Nanobody mutations against an archaeal elongation factor 1-beta

The starting design was a nanobody modelled against elongation factor 1-beta from a Thermoplasmata archaeon. Every structure and binding outcome here was predicted, and none was measured. Residues are numbered sequentially along each chain, without an antibody numbering scheme.

Target sequence: MGEVVALIRVMPKDILDEAGMEKLKSRIEGRIKEPARLERMEVKDIAFGIKAINVTVVVPDAAGGADLVAESLSKIDEVESAEVVDVGRL

Starting nanobody: EVQLVESGGGLVQTGGSLRLSCTASGSTIISYVTGWYRQVPGTQYELVAGIYKDGRLIYEDSVKGRFTISRDNAKNTLYLQMNSLKPEDTGMYYCAGLNIRIVYLSWGQGTQVTVSS

A model of the two together, with the target as the first chain:
């Protein structure tokens, strides 16, 4: 049974301050449930002080697993988009 | 993709004023986080001022109180009013627009601002 590591880029709707970014990280953590697991989050500068969160998750090698996580993250109120930008097998 | 064209740069004396314009085409400016960057050749780009999608404004500390960013949605145009200009404001000024949805940053060609002593 293989696993896939996926990189999901989470974009906020607009600029967030430090407290807003910490709240967003917490909401991301709360949305990642078995069989997915969160491996890492990394904050990336984009432009105009707007930052993205690059979220690394591991999911079972099943069709649509990473996309389901991304869809869940995209439903967070302050999130503009959550897109799978890279995928690799473990 | 939005296309951005700057105008209004030029040579001005210390203490003078200029108004930069940035006309957008191909998309509406209100769909973007927009603003102005500047660069002295050989240095990094510096954010000068921006307008977020919710209308909040941001200014670099060194221009705060002297520069005013605004937009005219009917003309699809972004403005930068620059007052009390100093020689250190000299540089190439670029209009920029961020499409947050697709994470794409568009730049204009730039307009030169030169402030003489």
């Amino acid at each position: 049974m293989g696993e896939v590591v996926a990189l999901i880029r989470v974009m906020p709707k607009d600029i967030l301050d430090e407290a807003g970014m910490e709240k967003l990280k917490s909401r991301i953590e709360g949305r990642i449930k078995e069989p997915a697991r969160l491996e890492r989050m990394e904050v990336k500068d984009i432009a105009f002080g707007i930052k993205a969160i690059n979220v690394t998750v591991v999911v079972p090698d099943a069709a649509g697993g990473a996309d389901l996580v991304a869809e869940s993250l995209s439903k967070i109120d302050e999130v503009e988009s959550a897109e799978v930008v890279d995928v690799g097998r473990l | 993709e939005v296309q951005l064209v700057e105008s209004g740069g030029g040579l001005v004396q210390t203490g003078g004023s200029l108004r930069l314009s940035c006309t957008a085409s191909g998309s509406t400016i209100i769909s973007y986080v927009t603003g102005w960057y500047r660069q002295v050749p050989g240095t990094q780009y510096e954010l000068v001022a921006g307008i977020y999608k919710d209308g909040r404004l941001i200014y670099e500390d060194s221009v705060k109180g002297r520069f005013t960013i605004s937009r005219d949605n009917a003309k699809n145009t972004l403005y930068l009013q620059m007052n009390s200009l100093k020689p250190e404001d000299t540089g190439m000024y670029y209009c920029a627009g961020l499409n947050i949805r697709i994470v794409y940053l568009s730049w204009g060609q730039g307009t030169q601002v030169t402030v003489s002593s």

The nanobody gathered V33, Y37, L47, Y52 and L98 around the target's loop residue F48, with Y37 and Y52 also hydrogen bonding to its backbone. CDR2 met the target loop carrying D14 and I15. CDR3 lay across the strands, touching target R9, M11, I46, A47, I50 and E80. Each mutant was compared with the parent sequence, meaning the best design up to that point.

The first mutant combined G35S in CDR1 with K53G in CDR2. G35 had grazed target F48, and the backbone of K53 had hydrogen bonded to target D14. Predicted binding was sharply reduced, and no reliable pose emerged. Serine may have crowded the space beside F48, or glycine may have loosened CDR2.

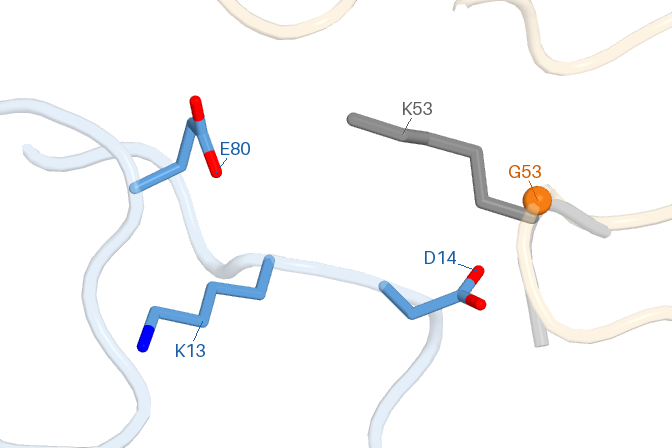
K53G is laid onto the earlier design's pose near target K13, D14 and E80, with the old side chain gray, the new one orange and target residues blue. Throughout, dashed lines are the polar contacts of just the one model drawn; the text follows the consensus of the predictions, so the two can differ.

V33I and I102M came next. V33 in CDR1 had packed against target F48 and I50, while I102 in CDR3 had only brushed target R9. The modelled interaction got weaker. With no dependable placement of the binder, crowding by the larger isoleucine was only one possible cause.

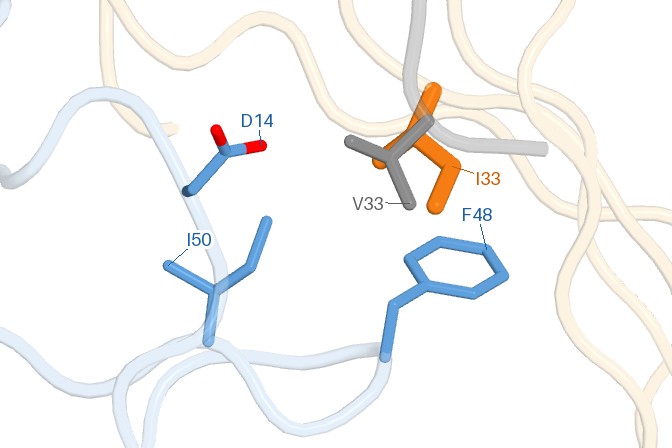
V33I is shown with target D14, F48 and I50.

T34F enlarged a CDR1 residue that had scarcely met target F48, and L105R put a charge where CDR3 had rested on target A47. This mutant was far less likely to bind, by the model, and had no credible pose. Either the bulky ring or a charge against a nonpolar patch could have been responsible.

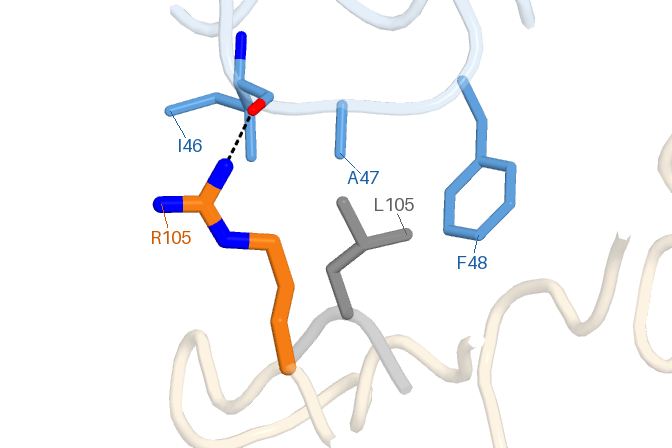
L105R is shown beside target I46, A47 and F48.

In CDR3, A96D was paired with I100F. A96 had been at the fringe of target F48, and I100 had packed against target M11, I50 and E80. The pair was expected to hurt badly, and the complex could not be modelled with confidence. Aspartate may have been costly to bury, or phenylalanine too large for its site.

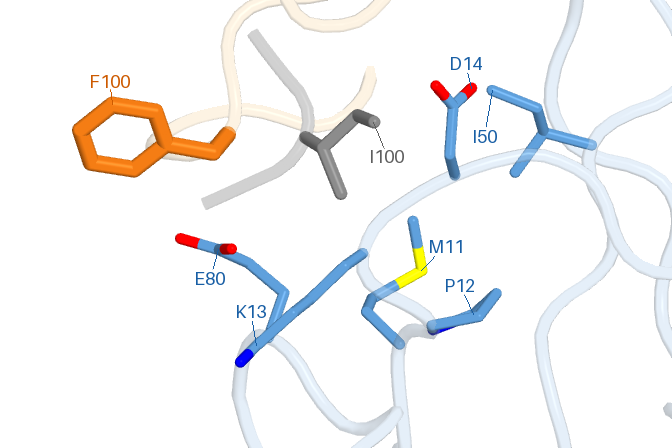
I100F is laid onto the earlier design's pose among target M11, P12, K13, D14, I50 and E80.

Y52S and L98I altered two central residues. Y52 had touched target D14, I15, F48 and I50, and L98 had lain against target I46 and F48. Predicted binding fell steeply, leaving no trustworthy pose. Serine probably could not replace the ring's broad contact, though isoleucine's different branching may also have mattered.

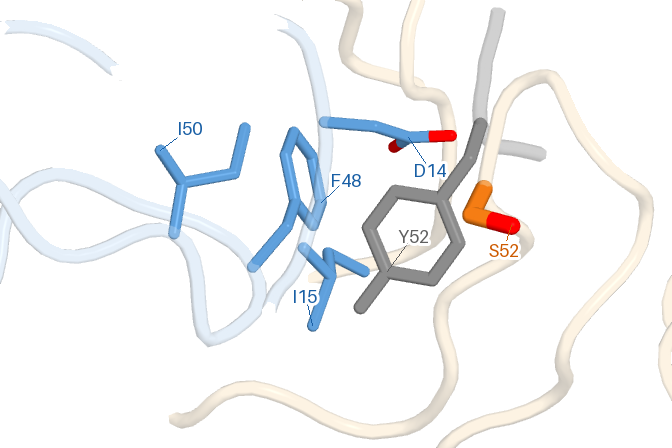
Y52S is shown with target D14, I15, F48 and I50.

G35A and I102A changed residues in marginal contact with target F48 and R9, respectively. The modelled interaction got much weaker, again without a settled pose. Even a methyl group might have been too much at position 35, but the loss of bulk at 102 could not be excluded.

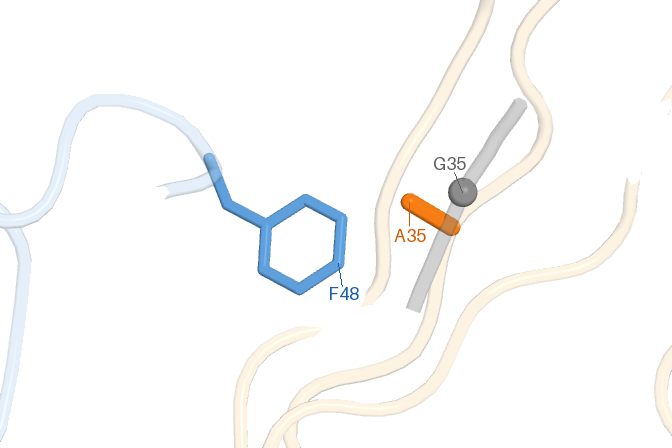
G35A is shown next to target F48.

Y52F removed the hydroxyl that could bond to the target's F48 backbone, while I100V shortened the side chain lying on target M11, I50 and E80. Predicted binding was essentially unchanged. F52 kept D14 and I50, V100 kept only M11, and binder K53 and D54 lost their backbone bonds to D14. Binder Y32 newly packed on target M11 and I50 and bonded to the P12 backbone, perhaps compensating. The starting design remained the parent sequence.

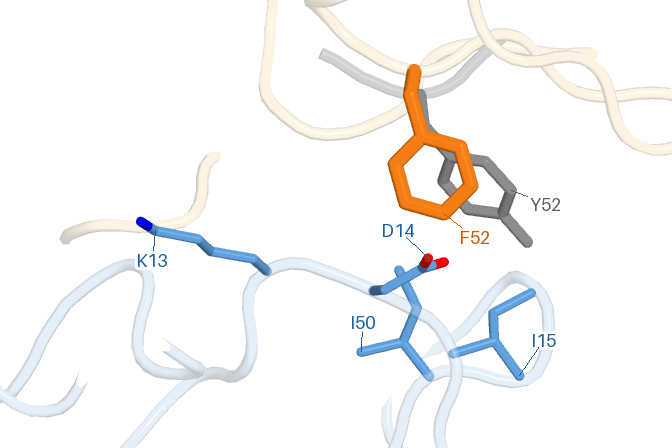
Y52F is shown with target K13, D14, I15 and I50, the old binder laid onto the new pose.

T34V was then combined with R101K. T34 had lightly touched target F48, and R101 in CDR3 had formed a salt bridge with target E80. Predicted binding was improved, and both mutations entered the parent sequence. V34 still hardly reached F48, K101 packed against E80 without the salt bridge, and binder K53 lost its backbone bond to D14. These contacts did not explain the gain, though valine may have supported the nanobody's fold.

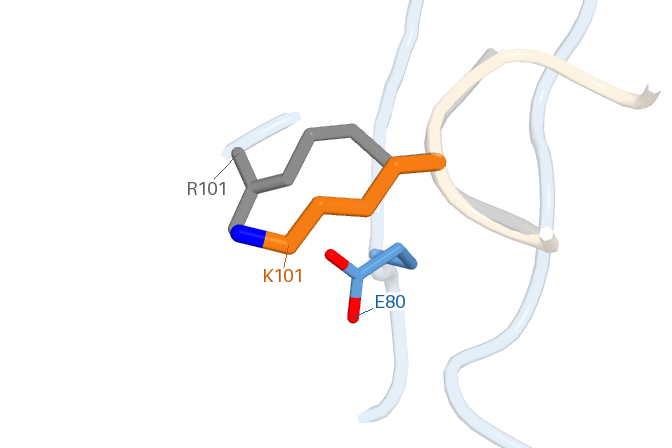
R101K is shown beside target E80.

V103A trimmed a CDR3 residue that had packed on target R9, M11 and I46. It was expected to enhance affinity and was carried forward. Alanine retained all three contacts, and new hydrogen bonds ran from the backbones of binder K101 and I102 to target S81 and R9, respectively. The smaller side chain probably let the loop settle closer to the strands.

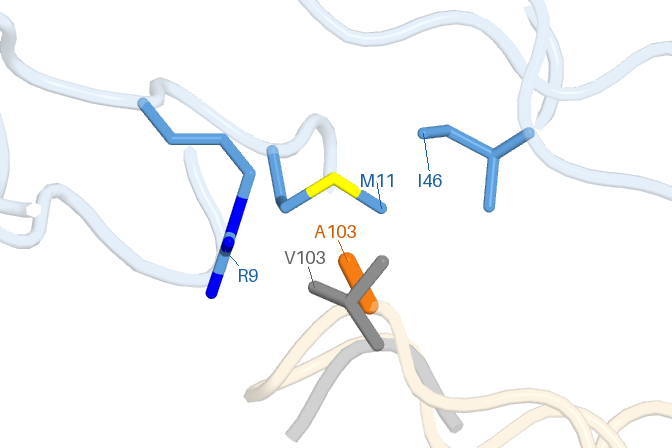
V103A is shown against target R9, M11 and I46.

I100V was next tried alone, where isoleucine had touched target M11, I50 and E80. The modelled interaction stayed about as strong, and the parent sequence was retained. Valine lost I50 but held the other two, apparently enough for this site.

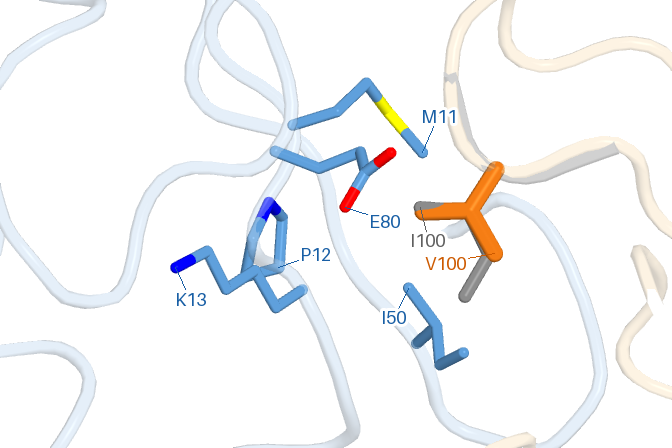
I100V is shown among target M11, P12, K13, I50 and E80.

I100A cut the same side chain, with the same three partners, down to a methyl group. This was expected to reduce affinity. Alanine kept E80 and gained a backbone bond to target S81, but left M11 and I50, while binder A103 lost target I46. New contacts elsewhere, including a salt bridge from binder K53 to E80, seemingly could not repay the lost hydrophobic packing.

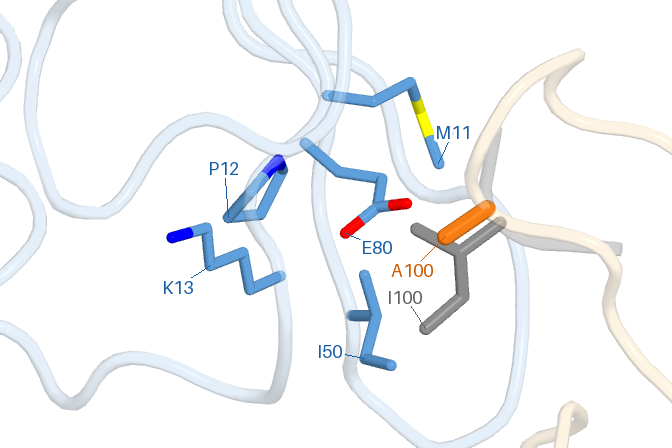
I100A is shown with target M11, P12, K13, I50 and E80.

Another mutant joined V33I to Y52R. In the parent sequence, V33 had touched target F48, and Y52 had packed on target I15 and I50 and bonded to the F48 backbone. The mutant was less likely to bind, by the model. I33 added I50, and R52 kept I15 and formed a salt bridge with target D14, but gave up I50 and the F48 bond. Binder I100 also shifted from target M11 to K13. The salt bridge may have been a poor trade for the ring, although V33I could have shared the blame.

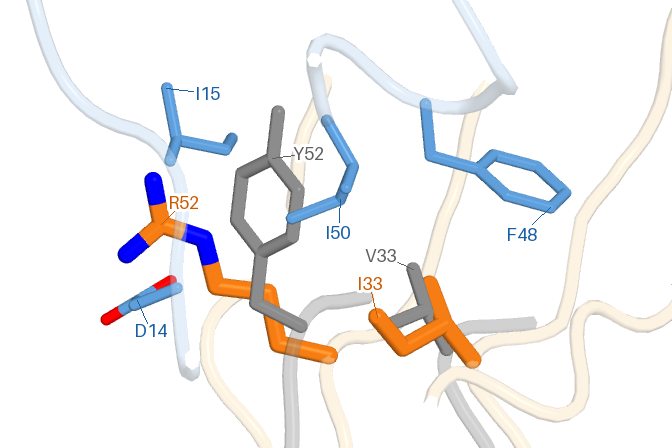
Y52R and V33I are shown with target D14, I15, F48 and I50.

G35P was tested with D54Y. G35 had just reached target F48, and D54 in CDR2 had placed its negative charge near target D14. Predicted binding was greatly reduced, with no convincing pose. Proline may have distorted the binder's strand, outweighing any relief of repulsion, or tyrosine may have been too bulky.

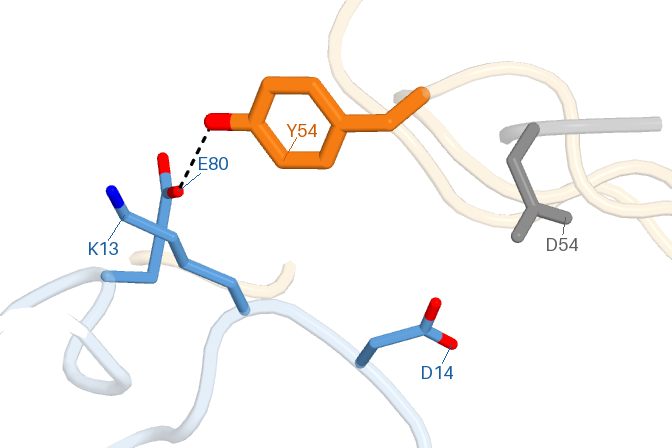
D54Y is shown near target K13, D14 and E80.

G35R and L98I followed, replacing the glycine at the edge of target F48 and a leucine that by then covered target I46, F48 and I50. The modelled interaction became far weaker, and the pose was uncertain. Arginine plausibly had no room there, but L98I had also appeared in an earlier large predicted loss.

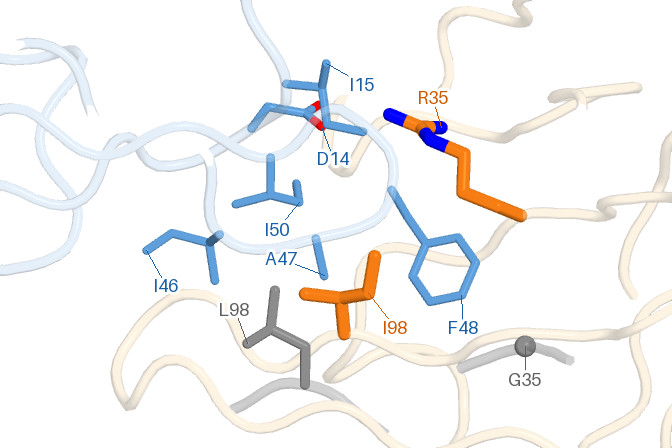
L98I and G35R are shown with target D14, I15, I46, A47, F48 and I50.

D54S replaced the aspartate facing target D14, and L105I reshaped the residue resting on target A47. Together they were expected to help, and both joined the parent sequence. S54 hydrogen bonded to D14, while I105 drew back to a faint contact with A47. Binder Y52 regained packing on D14, and binder K53 formed a salt bridge with target E80. Exchanging repulsion for a hydrogen bond was the likeliest reason, though neither mutation was tested alone.

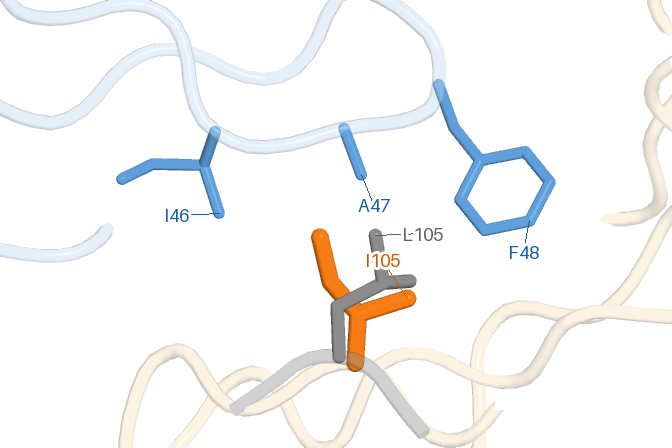
L105I is shown beside target I46, A47 and F48.

V34A shrank a residue that had only skimmed target F48. Predicted binding was reduced. A34 skimmed it too, but binder Y37 lost its bond to the F48 backbone, I100 lost target I50, and K101 lost its bond to target S81. Binder Y32 gained contacts with target M11, P12 and E80. These scattered shifts suggested that valine had helped hold neighbouring residues in place.

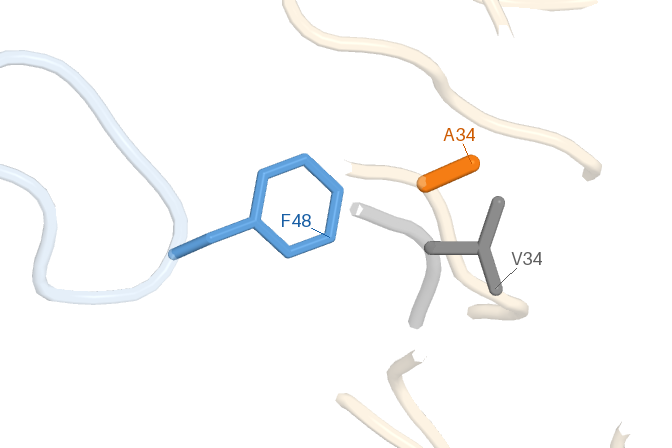
V34A is shown next to target F48.

The best design carried T34V, D54S, R101K, V103A and L105I. It had a confidently modelled interface and was far more likely to bind, by the model, than the starting design.

Final nanobody: EVQLVESGGGLVQTGGSLRLSCTASGSTIISYVVGWYRQVPGTQYELVAGIYKSGRLIYEDSVKGRFTISRDNAKNTLYLQMNSLKPEDTGMYYCAGLNIKIAYISWGQGTQVTVSS

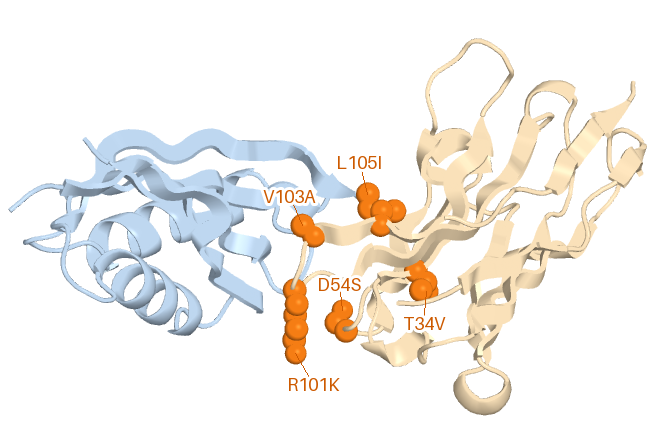
The final complex is shown with the target pale blue, the binder pale orange and side chains that differ from the start as orange spheres.

Overall, the predictions favored a hydrophobic cradle for target F48 and I50, built from binder V33, Y37, L47, L98 and an aromatic ring at 52. Along the target's strands they favored isoleucine or valine at binder position 100 to cover M11, and alanine at 103, with the CDR3 backbone bonding to R9 and S81. Valine at 34 was preferred to alanine despite its minimal contact. The target's acidic residues were best matched by small, neutral S54 and positive R56 at D14, and by K53 at E80. The predictions argued against alanine at 100 and, less directly, an acid facing D14. Replacing G35, V33I, L98I, losing the ring at 52, bulky rings at 34, 54 or 100, and charges at 96 or 105 also accompanied weaker predicted binding, but only in double mutants, so their individual costs remained unresolved.